User: The target is a Crp/Fnr family transcriptional regulator from Eubacteriales.

Target sequence: MLSAAGLNRVDLLKELSSYLVNFAEKLPVMEVDRGTVILTPEDPRAVLYLIRDGRVQLYKITADGKQCTLTILQTGDIFGETHLFCTGCRQVYASALTDAVLYSIDSDLFQKLMLENPGLGLQMLAWTSRRLQETEDLLEQIAYGDVRARVLYQLLRLCEDFGMPEEEGCRLNIQLTQQDLANMVAASRETVSTLLGQLGREGLIDTSQRQWLVRCAEIKLDRE

Starting nanobody (VHH) sequence: QVQLQESGGGLVQAGGSLRLSCAASGGTSSINVMGWFRQAPGKEREFVAASYRSTGARYYADSVRGRFTISRDNAKNTVYLEMNSLKPEDTAVYYCAAGDDFYGFPYKPEGYNFWGQGTQVTVSS

Here is the predicted structure of the unmutated complex.
Amino acid sequence: MLSAAGLNRVDLLKELSSYLVNFAEKLPVMEVDRGTVILTPEDPRAVLYLIRDGRVQLYKITADGKQCTLTILQTGDIFGETHLFCTGCRQVYASALTDAVLYSIDSDLFQKLMLENPGLGLQMLAWTSRRLQETEDLLEQIAYGDVRARVLYQLLRLCEDFGMPEEEGCRLNIQLTQQDLANMVAASRETVSTLLGQLGREGLIDTSQRQWLVRCAEIKLDRE
Amino acid sequence: QVQLQESGGGLVQAGGSLRLSCAASGGTSSINVMGWFRQAPGKEREFVAASYRSTGARYYADSVRGRFTISRDNAKNTVYLEMNSLKPEDTAVYYCAAGDDFYGFPYKPEGYNFWGQGTQVTVSS
């Protein structure tokens, strides 16, 4: 039963993933090396991917060749749904940030699952609606936030998605470069490097280890 | 015309290992996907594993994941299937297949234009 407010991200992914994983045990398993481009806008296939292991980034490439990272996905996340539901739409790029293992569900199989599990459609709609809300929130930050605000916003998102609790904050269960963060905030790597230094001196982040520590409870965003 | 030659089949005890090879010759510049299917007596041909040249992506049937490893030598146009922890249920004729479709589904036979003659793998208990 869905409420008017819908399910939170973890509950939606758990329910959808549970349906897909129970069936996916008999599906072909796709293994890719770090750096592999899994999905491009030119790919005509209608395939839903479920991440079994690893990290995958979704992004667009601007006209001048810069990467605009939309999100970083993890185990249990899905992607590639565009061509299942939208004829003529272009897909985003998807590439592996780590070695990754995925299940693939082609259009014919997805249709069969929907017919056998009528509730799956409602879960996909709820998942899609929450993704839209997240995209709208990101758009607001890009439109009205300065680069510092965008960096802080993205660090909080990373804590929510990848954070492992520690006494002094949130250890990110992902290894990011400064260029990765620059792609997420639409700024140069040099600008991000300077900001990370400033945030370190303010005690908000520690980048001395490969997995960054973010003191998320001490980060304040403009709430207006 | 592309020709595929399998080798490496044979008889092995359960728990054992075999390595299959498939070499492609003749007009091979367009080949993107190479893979393996198998057919046991009285059963339909089923997907085992495949490798894409363009992305390096590797696909495995659920029944063989963790036990079988596909690898590819693009310079030799050769694909290998390392089969470990073999079970009597793995007994089948193994067919090498190749296709030129960048966007086909590697686990569906329709995505392959060329097929080998097959090599017998027999796993005794």
């Amino acid at each position: 039963m869905l409420s008017a407010a819908g399910l939170n991200r973890v509950d939606l992914l758990k329910e959808l993933s549970s349906y897909l994983v129970n069936f996916a045990e008999k599906l072909p398993v796709m293994e890719v090396d770090r750096g592999t481009v899994i999905l491009t806008p030119e790919d005509p296939r209608a395939v839903l991917y479920l991440i079994r292991d690893g990290r995958v980034q979704l992004y667009k490439i601007t006209a001048d060749g810069k990467q605009c990272t939309l999100t970083i996905l993890q185990t249990g996340d899905i992607f590639g749904e565009t061509h299942l539901f939208c004829t003529g739409c272009r897909q985003v790029y998807a590439s592996a940030l780590t070695d990754a293992v995925l299940y693939s569900i082609d259009s014919d199989l997805f249709q069969k699952l929907m017919l056998e599990n009528p509730g799956l459609g409602l879960q996909m709609l709820a998942w899609t609606s929450r993704r839209l809300q997240e995209t709208e929130d990101l758009l607001e930050q890009i439109a009205y936030g300065d680069v510092r605000a965008r960096v802080l916003y993205q660090l909080l998102r990373l804590c929510e998605d990848f954070g492992m609790p520690e006494e002094e904050g949130c250890r990110l269960n992902i290894q990011l470069t400064q260029q990765d963060l620059a792609n997420m905030v639409a700024a140069s790597r040099e600008t991000v490097s300077t900001l990370l230094g400033q945030l370190g001196r303010e005690g908000l982040i520690d980048t001395s280890q490969r997995q960054w520590l973010v003191r998320c409870a001490e980060i304040k965003l403009d709430r207006e | 015309q592309v020709q595929l030659q399998e080798s490496g089949g044979g008889l092995v005890q359960a728990g054992g290992s075999l390595r299959l090879s498939c070499a492609a010759s003749g007009g091979t510049s367009s080949i993107n996907v190479m893979g393996w299917f198998r057919q046991a007596p009285g059963k339909e041909r089923e997907f085992v594993a495949a490798s894409y040249r363009s992305t390096g992506a590797r696909y495995y049937a659920d029944s063989v994941r963790g036990r079988f490893t596909i690898s590819r030598d693009n310079a030799k146009n050769t694909v290998y299937l390392e089969m470990n922890s073999l079970k009597p249920e793995d007994t089948a004729v193994y067919y090498c297949a190749a296709g030129d479709d960048f966007y086909g589904f590697p686990y569906k036979p329709e995505g392959y234009n060329f097929w080998g003659q097959g090599t017998q793998v027999t796993v005794s208990s």

Reply: Every structure and binding outcome here comes from computation rather than experiment.

User: Numbering each chain sequentially, explain what F102L does to the nanobody's binding.

Reply: It is predicted to enhance binding. Position 102 lies in the binder's CDR3, and neither phenylalanine nor the smaller leucine keeps a lasting contact with the target, so the contacts don't explain the gain. This mutant becomes the current lead.

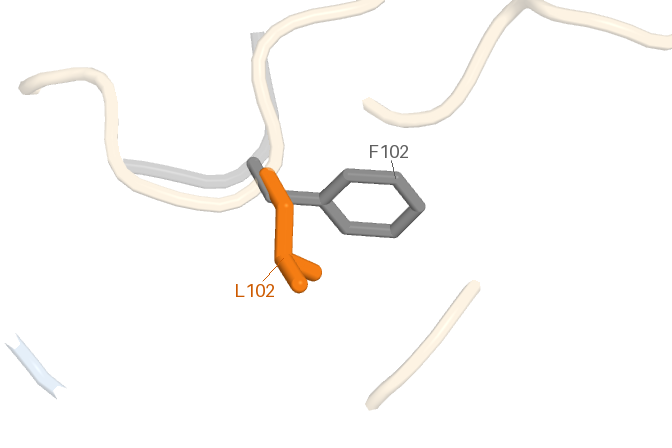
F102L, with no target residue near enough to draw; close-ups show the old side chain in gray, the new one in orange and target residues in blue. Dashes in these pictures mark polar contacts in a single prediction; only those that persist from model to model count as bonds in the text.

User: What does Y107S do to the strength of the complex?

Reply: It weakens the modelled complex. Y107, in CDR3, rests against target P28 and hydrogen-bonds to target D106, while the short serine only grazes target K26 and P28.

Other contacts shift too. Binder D62, F105 and K108 let go of target E25, R45 and D108, respectively, while binder A57 meets target M30, and binder Y59 and F105 meet target P28. The new packing apparently fails to cover the losses, and the current lead stays.

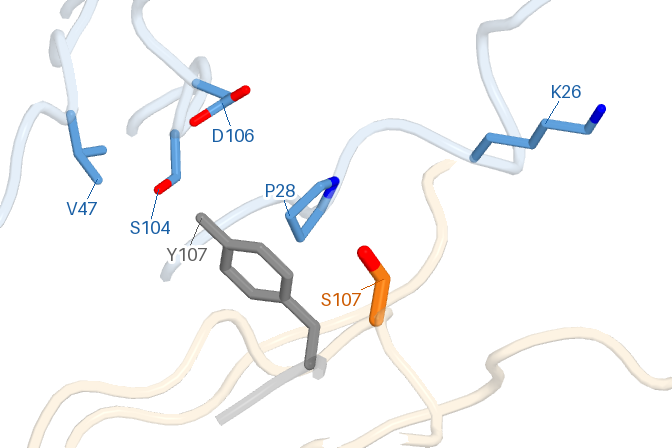
Y107S with target K26, P28, V47, S104 and D106.

User: Say we put A57D/Y103M into the binder. Gain, loss, or no real change?

Reply: A large predicted loss. In the current lead, A57 in CDR2 brushes target M30, E31 and V32, and Y103 in CDR3 lies along the target loop from E42 to R45. The mutant cannot be placed reliably on the target. Aspartate may be repelled by target E31, and methionine may cover the loop less well than a flat ring, but the two effects can't be separated.

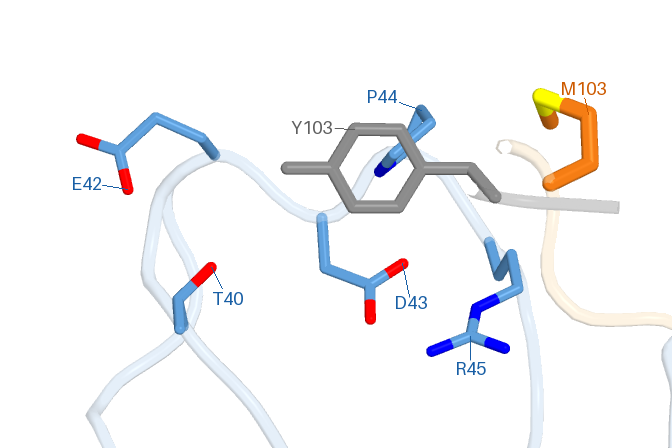
Y103M, laid onto the earlier design's pose, with target T40 and E42 to R45.

User: Is Y52E/G99I a gain or a loss for binding, in your view?

Reply: A gain, going by the prediction. Y52 in CDR2 hardly reaches target R45, whereas the negatively charged glutamate forms a salt bridge with it. Position 99 in CDR3 has no stable target contact as either glycine or isoleucine. Elsewhere, binder G104 gains a backbone hydrogen bond to target R45, and binder A57 and R58 settle against target M30 and E31, respectively.

The charge pair is a plausible cause, though neither mutation is tested alone. Both join F102L in the current lead.

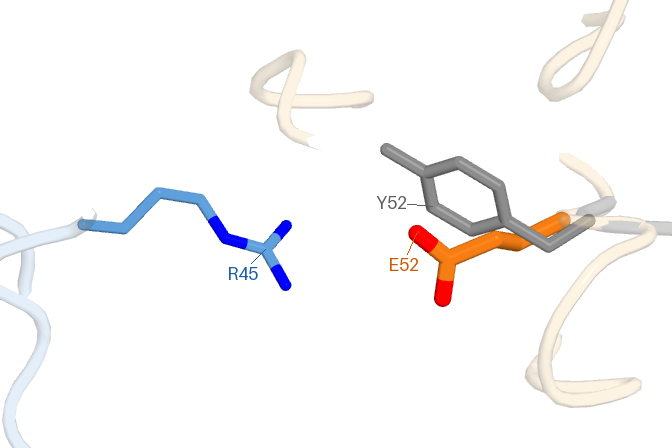
Y52E with target R45.

User: Is N113D an upgrade?

Reply: No, more of a sidegrade in predicted binding. This CDR3 position makes no persistent contact with the target before or after, so the added negative charge has no evident partner there. The current lead is kept.

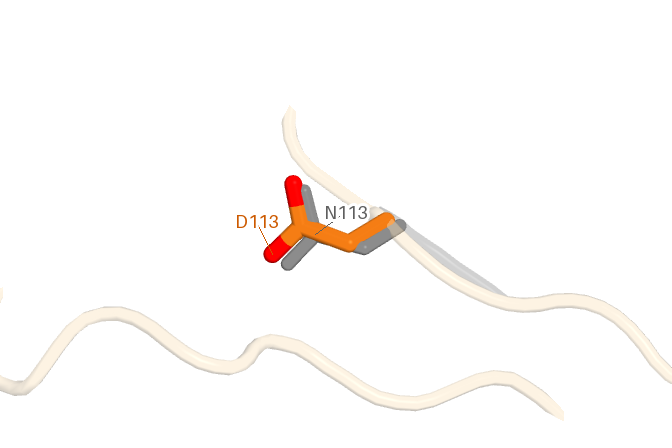
N113D, with no target residue close enough to draw.

User: Describe how the Y59W mutant binds compared with the current lead.

Reply: It is expected to bind about as well. Y59 in CDR2 sits against target M30, a hydrophobic strand residue. The larger tryptophan keeps that contact and extends to target P28 and S104. Binder D62 also gains packing with target V29 and a salt bridge with target R52, and binder Y107 hydrogen-bonds to target S104. These additions bring no clear benefit, so tyrosine stays.

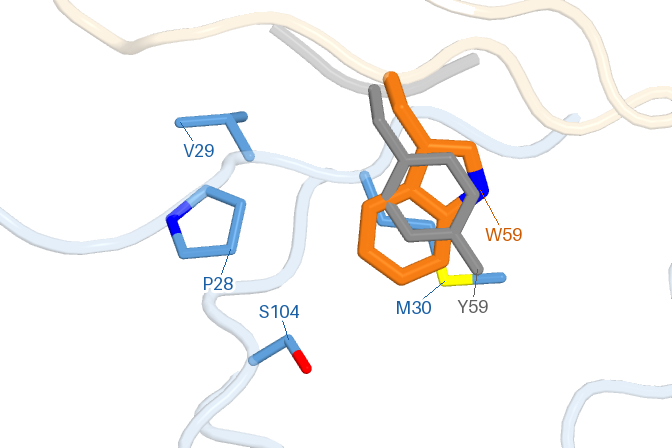
Y59W with target P28, V29, M30 and S104.

User: Explain what T55H does to binding.

Reply: It impairs predicted binding. T55 in CDR2 only skims target T36 and V37, and histidine does the same. The bulkier ring may fit this edge of the interface less comfortably, but the contacts show no clear cause.

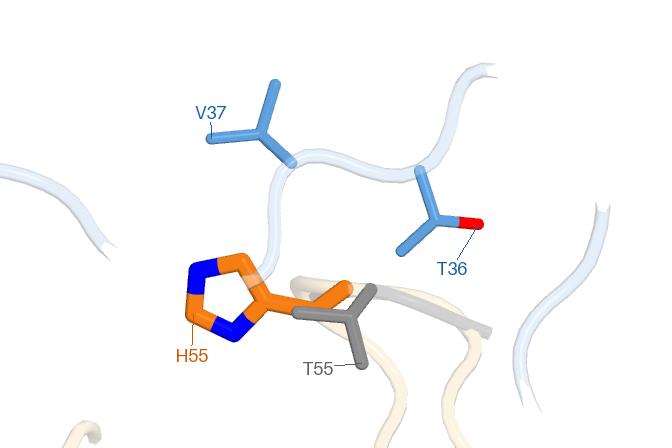
T55H with target T36 and V37.

User: What does Y59G do to the strength of the complex?

Reply: It is predicted to weaken it sharply. Glycine removes the side chain that leans on target M30, and no dependable binding arrangement emerges. It also makes the backbone more flexible, which could unsettle its binder neighbours R58 and Y60, whose backbones hydrogen-bond to those of target E31 and V29.

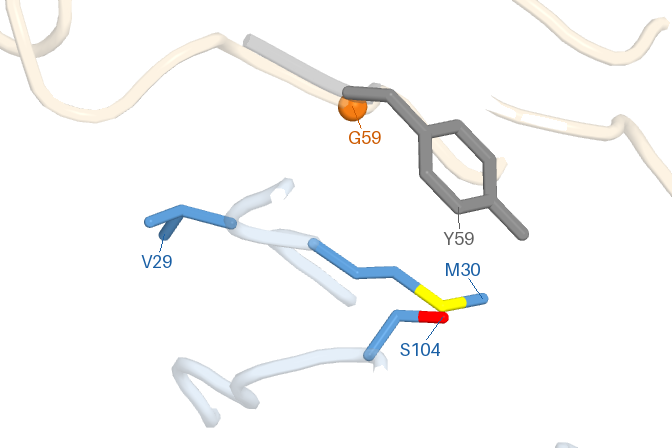
Y59G with target V29, M30 and S104.

User: Suppose the binder carries R58D. Gain, loss, or no real change?

Reply: A large loss in computed binding. Besides its backbone hydrogen bond, R58 in CDR2 lies against target E31 and forms a salt bridge with target D33. With aspartate, the binder's position on the target becomes uncertain. The likely reason is charge reversal: a short acidic side chain now faces two acidic target residues.

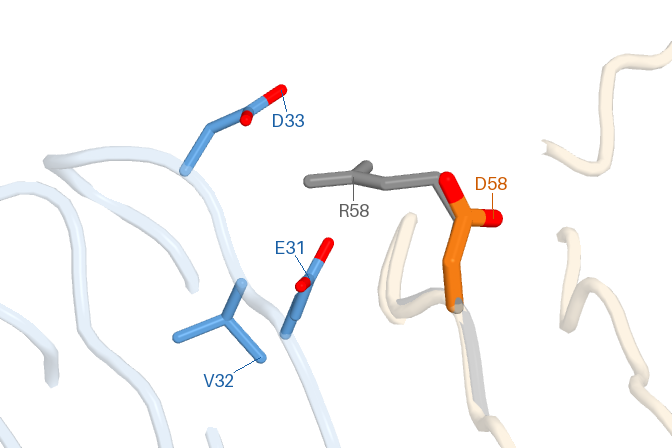
R58D, laid onto the earlier design's pose, with target E31, V32 and D33.

User: Would you call Y59L a gain or a loss?

Reply: Seemingly a loss, as modelled. Leucine nestles against target M30 as tyrosine does, so no missing contact accounts for the drop. A hydrophobic side chain alone does not appear to be enough at this position.

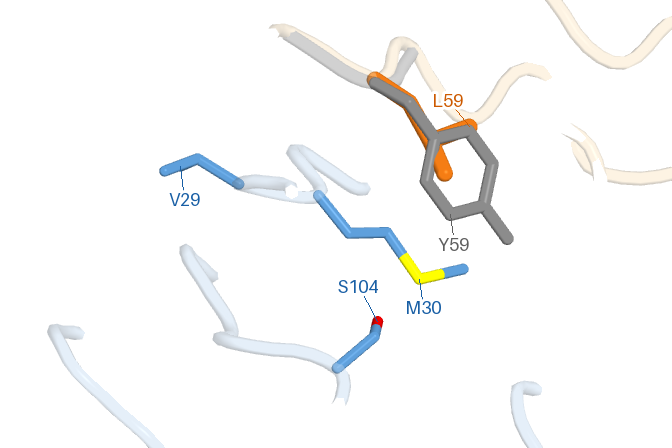
Y59L with target V29, M30 and S104.

User: Is Y59Q/G104F an upgrade?

Reply: No, a steep predicted downgrade. Glutamine at 59 still meets target M30. In CDR3, G104's backbone hydrogen bond to target R45 gives way to a glancing touch from phenylalanine, and binder R58 loses its packing against target E31. Glycine may allow a close approach that a bulky residue prevents, but Y59Q could share the blame.

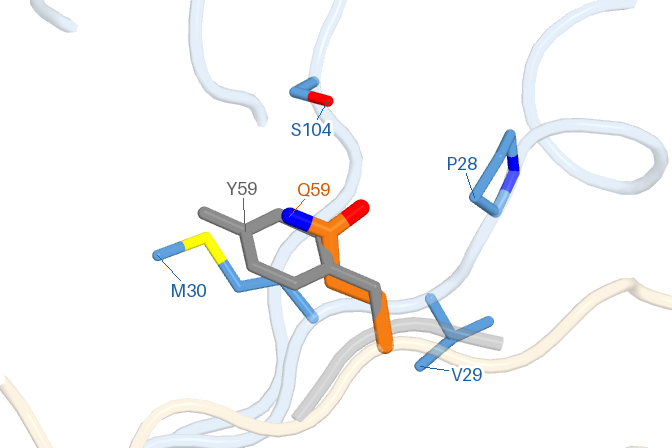
Y59Q with target P28, V29, M30 and S104.

User: How does S30G/Y107S bind compared with the current lead?

Reply: About equally, by the prediction. Binder position 30, in CDR1, has no sustained target contact with either residue. In the current lead, Y107 rests on target P28 and S104 and hydrogen-bonds to target D106; serine keeps only the P28 contact.

Y107S hurts the earlier lead, so either Y52E/G99I or S30G may cushion it here. The pair is not carried forward.

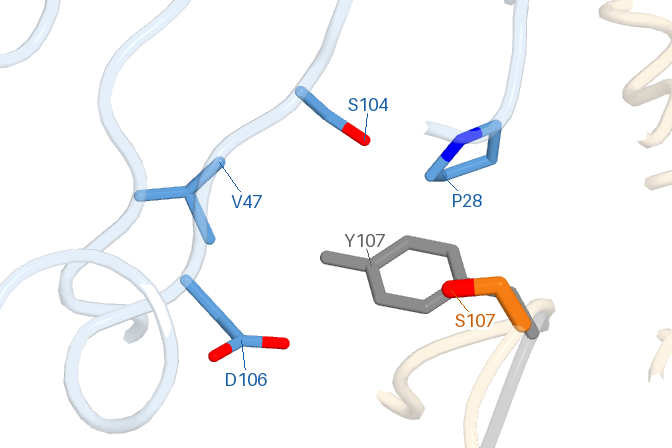
Y107S with target P28, V47, S104 and D106.

User: Explain what E52P/Y59F does to binding.

Reply: It is computed to impair binding. Proline at 52 gives up the salt bridge to target R45 and finds no other steady partner. Phenylalanine at 59 lacks tyrosine's hydroxyl but stays against target M30. Binder Y103 also loses its packing with target D43 and R45. A looser hold on that target loop is a reasonable explanation, though neither mutation is isolated.

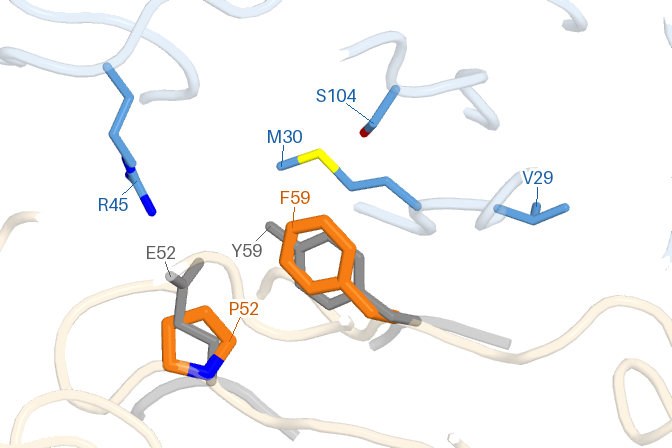
E52P/Y59F with target V29, M30, R45 and S104.

User: What does Y59T do to the strength of the complex?

Reply: Nothing notable is predicted. Threonine trades tyrosine's packing against target M30 for light touches on target P28, V29 and M30, and binder G104 loses its hydrogen bond to target R45. So neither that bond nor a ring at 59 seems essential. Threonine's preference for extended backbones might explain why it fares better than leucine, but the contacts don't settle it. The current lead stands.

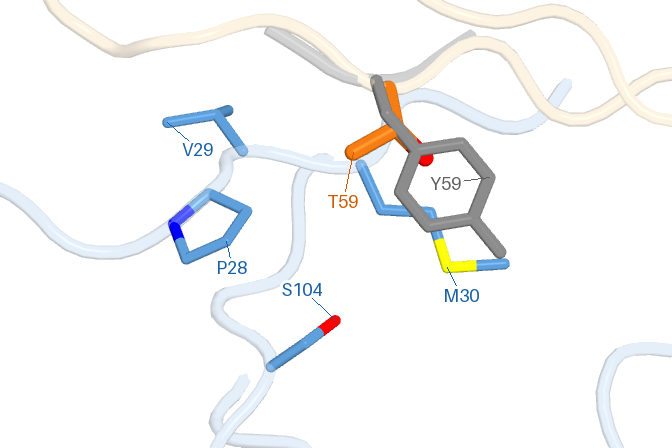
Y59T with target P28, V29, M30 and S104.

User: Say we introduce Y107S/N113D. Gain, loss, or no real change?

Reply: No real change in expected binding. Serine at 107 again keeps target P28 while losing target S104 and D106. Binder D113 has no stable target partner, and binder D62 gains a salt bridge with target R52. With Y107S tolerated beside two different mutations, the current lead seems to rely less on this tyrosine than the earlier one does. Neither mutation is adopted.

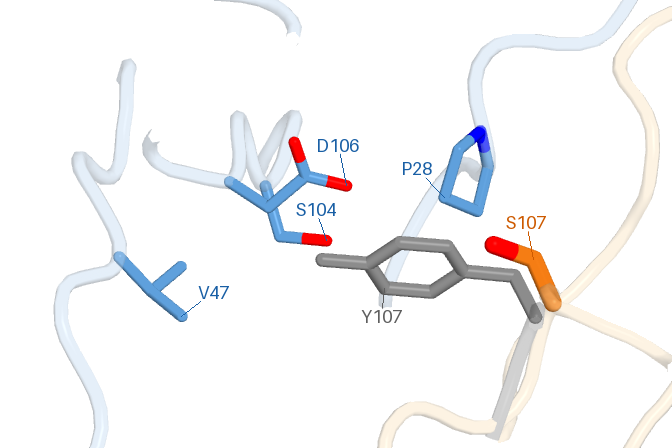
Y107S with target P28, V47, S104 and D106.

User: Is T55W/Y107K an upgrade?

Reply: No, a major downgrade in predicted binding. The current lead has T55 just touching target T36 and V37, and Y107 engaging target P28, S104 and D106. The mutant yields no trustworthy placement to compare. Tryptophan may be too bulky at 55, in line with T55H, and lysine may suit the P28 surface poorly despite the acidic D106 nearby. Either or both could be responsible.

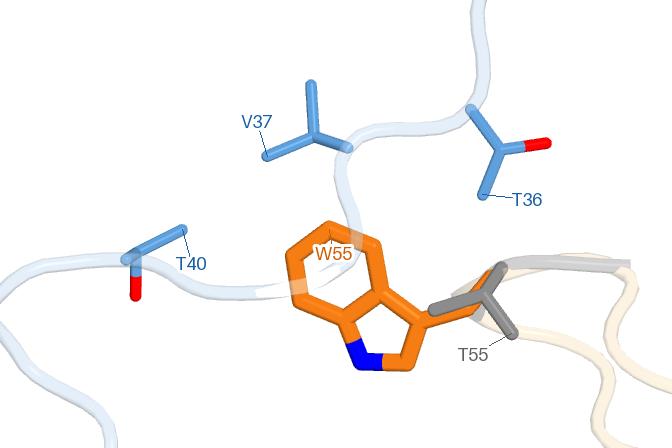
T55W, laid onto the earlier design's pose, with target T36, V37 and T40.

User: Which design comes out best overall?

Reply: The Y52E/G99I/F102L mutant, which is predicted to bind far better than the starting nanobody and has a confidently modelled interface.

Final sequence: QVQLQESGGGLVQAGGSLRLSCAASGGTSSINVMGWFRQAPGKEREFVAASERSTGARYYADSVRGRFTISRDNAKNTVYLEMNSLKPEDTAVYYCAAIDDLYGFPYKPEGYNFWGQGTQVTVSS

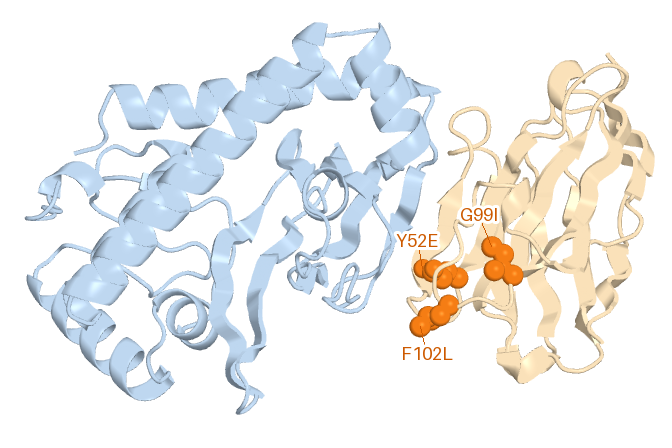
The whole final complex, with the target in pale blue, the binder in pale orange and the Y52E/G99I/F102L side chains as orange spheres.

User: What does this target want from a binder?

Reply: The predictions favor a binder that engages three areas. Along the target strand from V29 to E31, binder R58 and Y60 supply backbone hydrogen bonds, while A57 and Y59 cover target M30. Positive side chains suit the acids here, with binder R58 pairing with target D33 and binder R65 with target E31. At 59, tyrosine, tryptophan and threonine do about equally well, leucine worse and glycine far worse.

At the target loop from D43 to R45, the favored design has acidic E52 pairing with target R45, and a small G104 between aromatic Y103 and F105. Support for 52, 103 and 104 comes from double mutants, while F105, like Y60 and R65, is never varied.

Around target P28, D106 and D108, binder Y107 provides packing and a hydrogen bond, and the untested K108 provides salt bridges. Tyrosine is the safer choice at 107, since serine is tolerated only in some backgrounds.

The predictions also favor keeping L102, and I99 together with E52, although neither L102 nor I99 holds the target directly. They argue against an acid at 58 or histidine at 55, and against the pairs A57D/Y103M, Y59Q/G104F, E52P/Y59F and T55W/Y107K.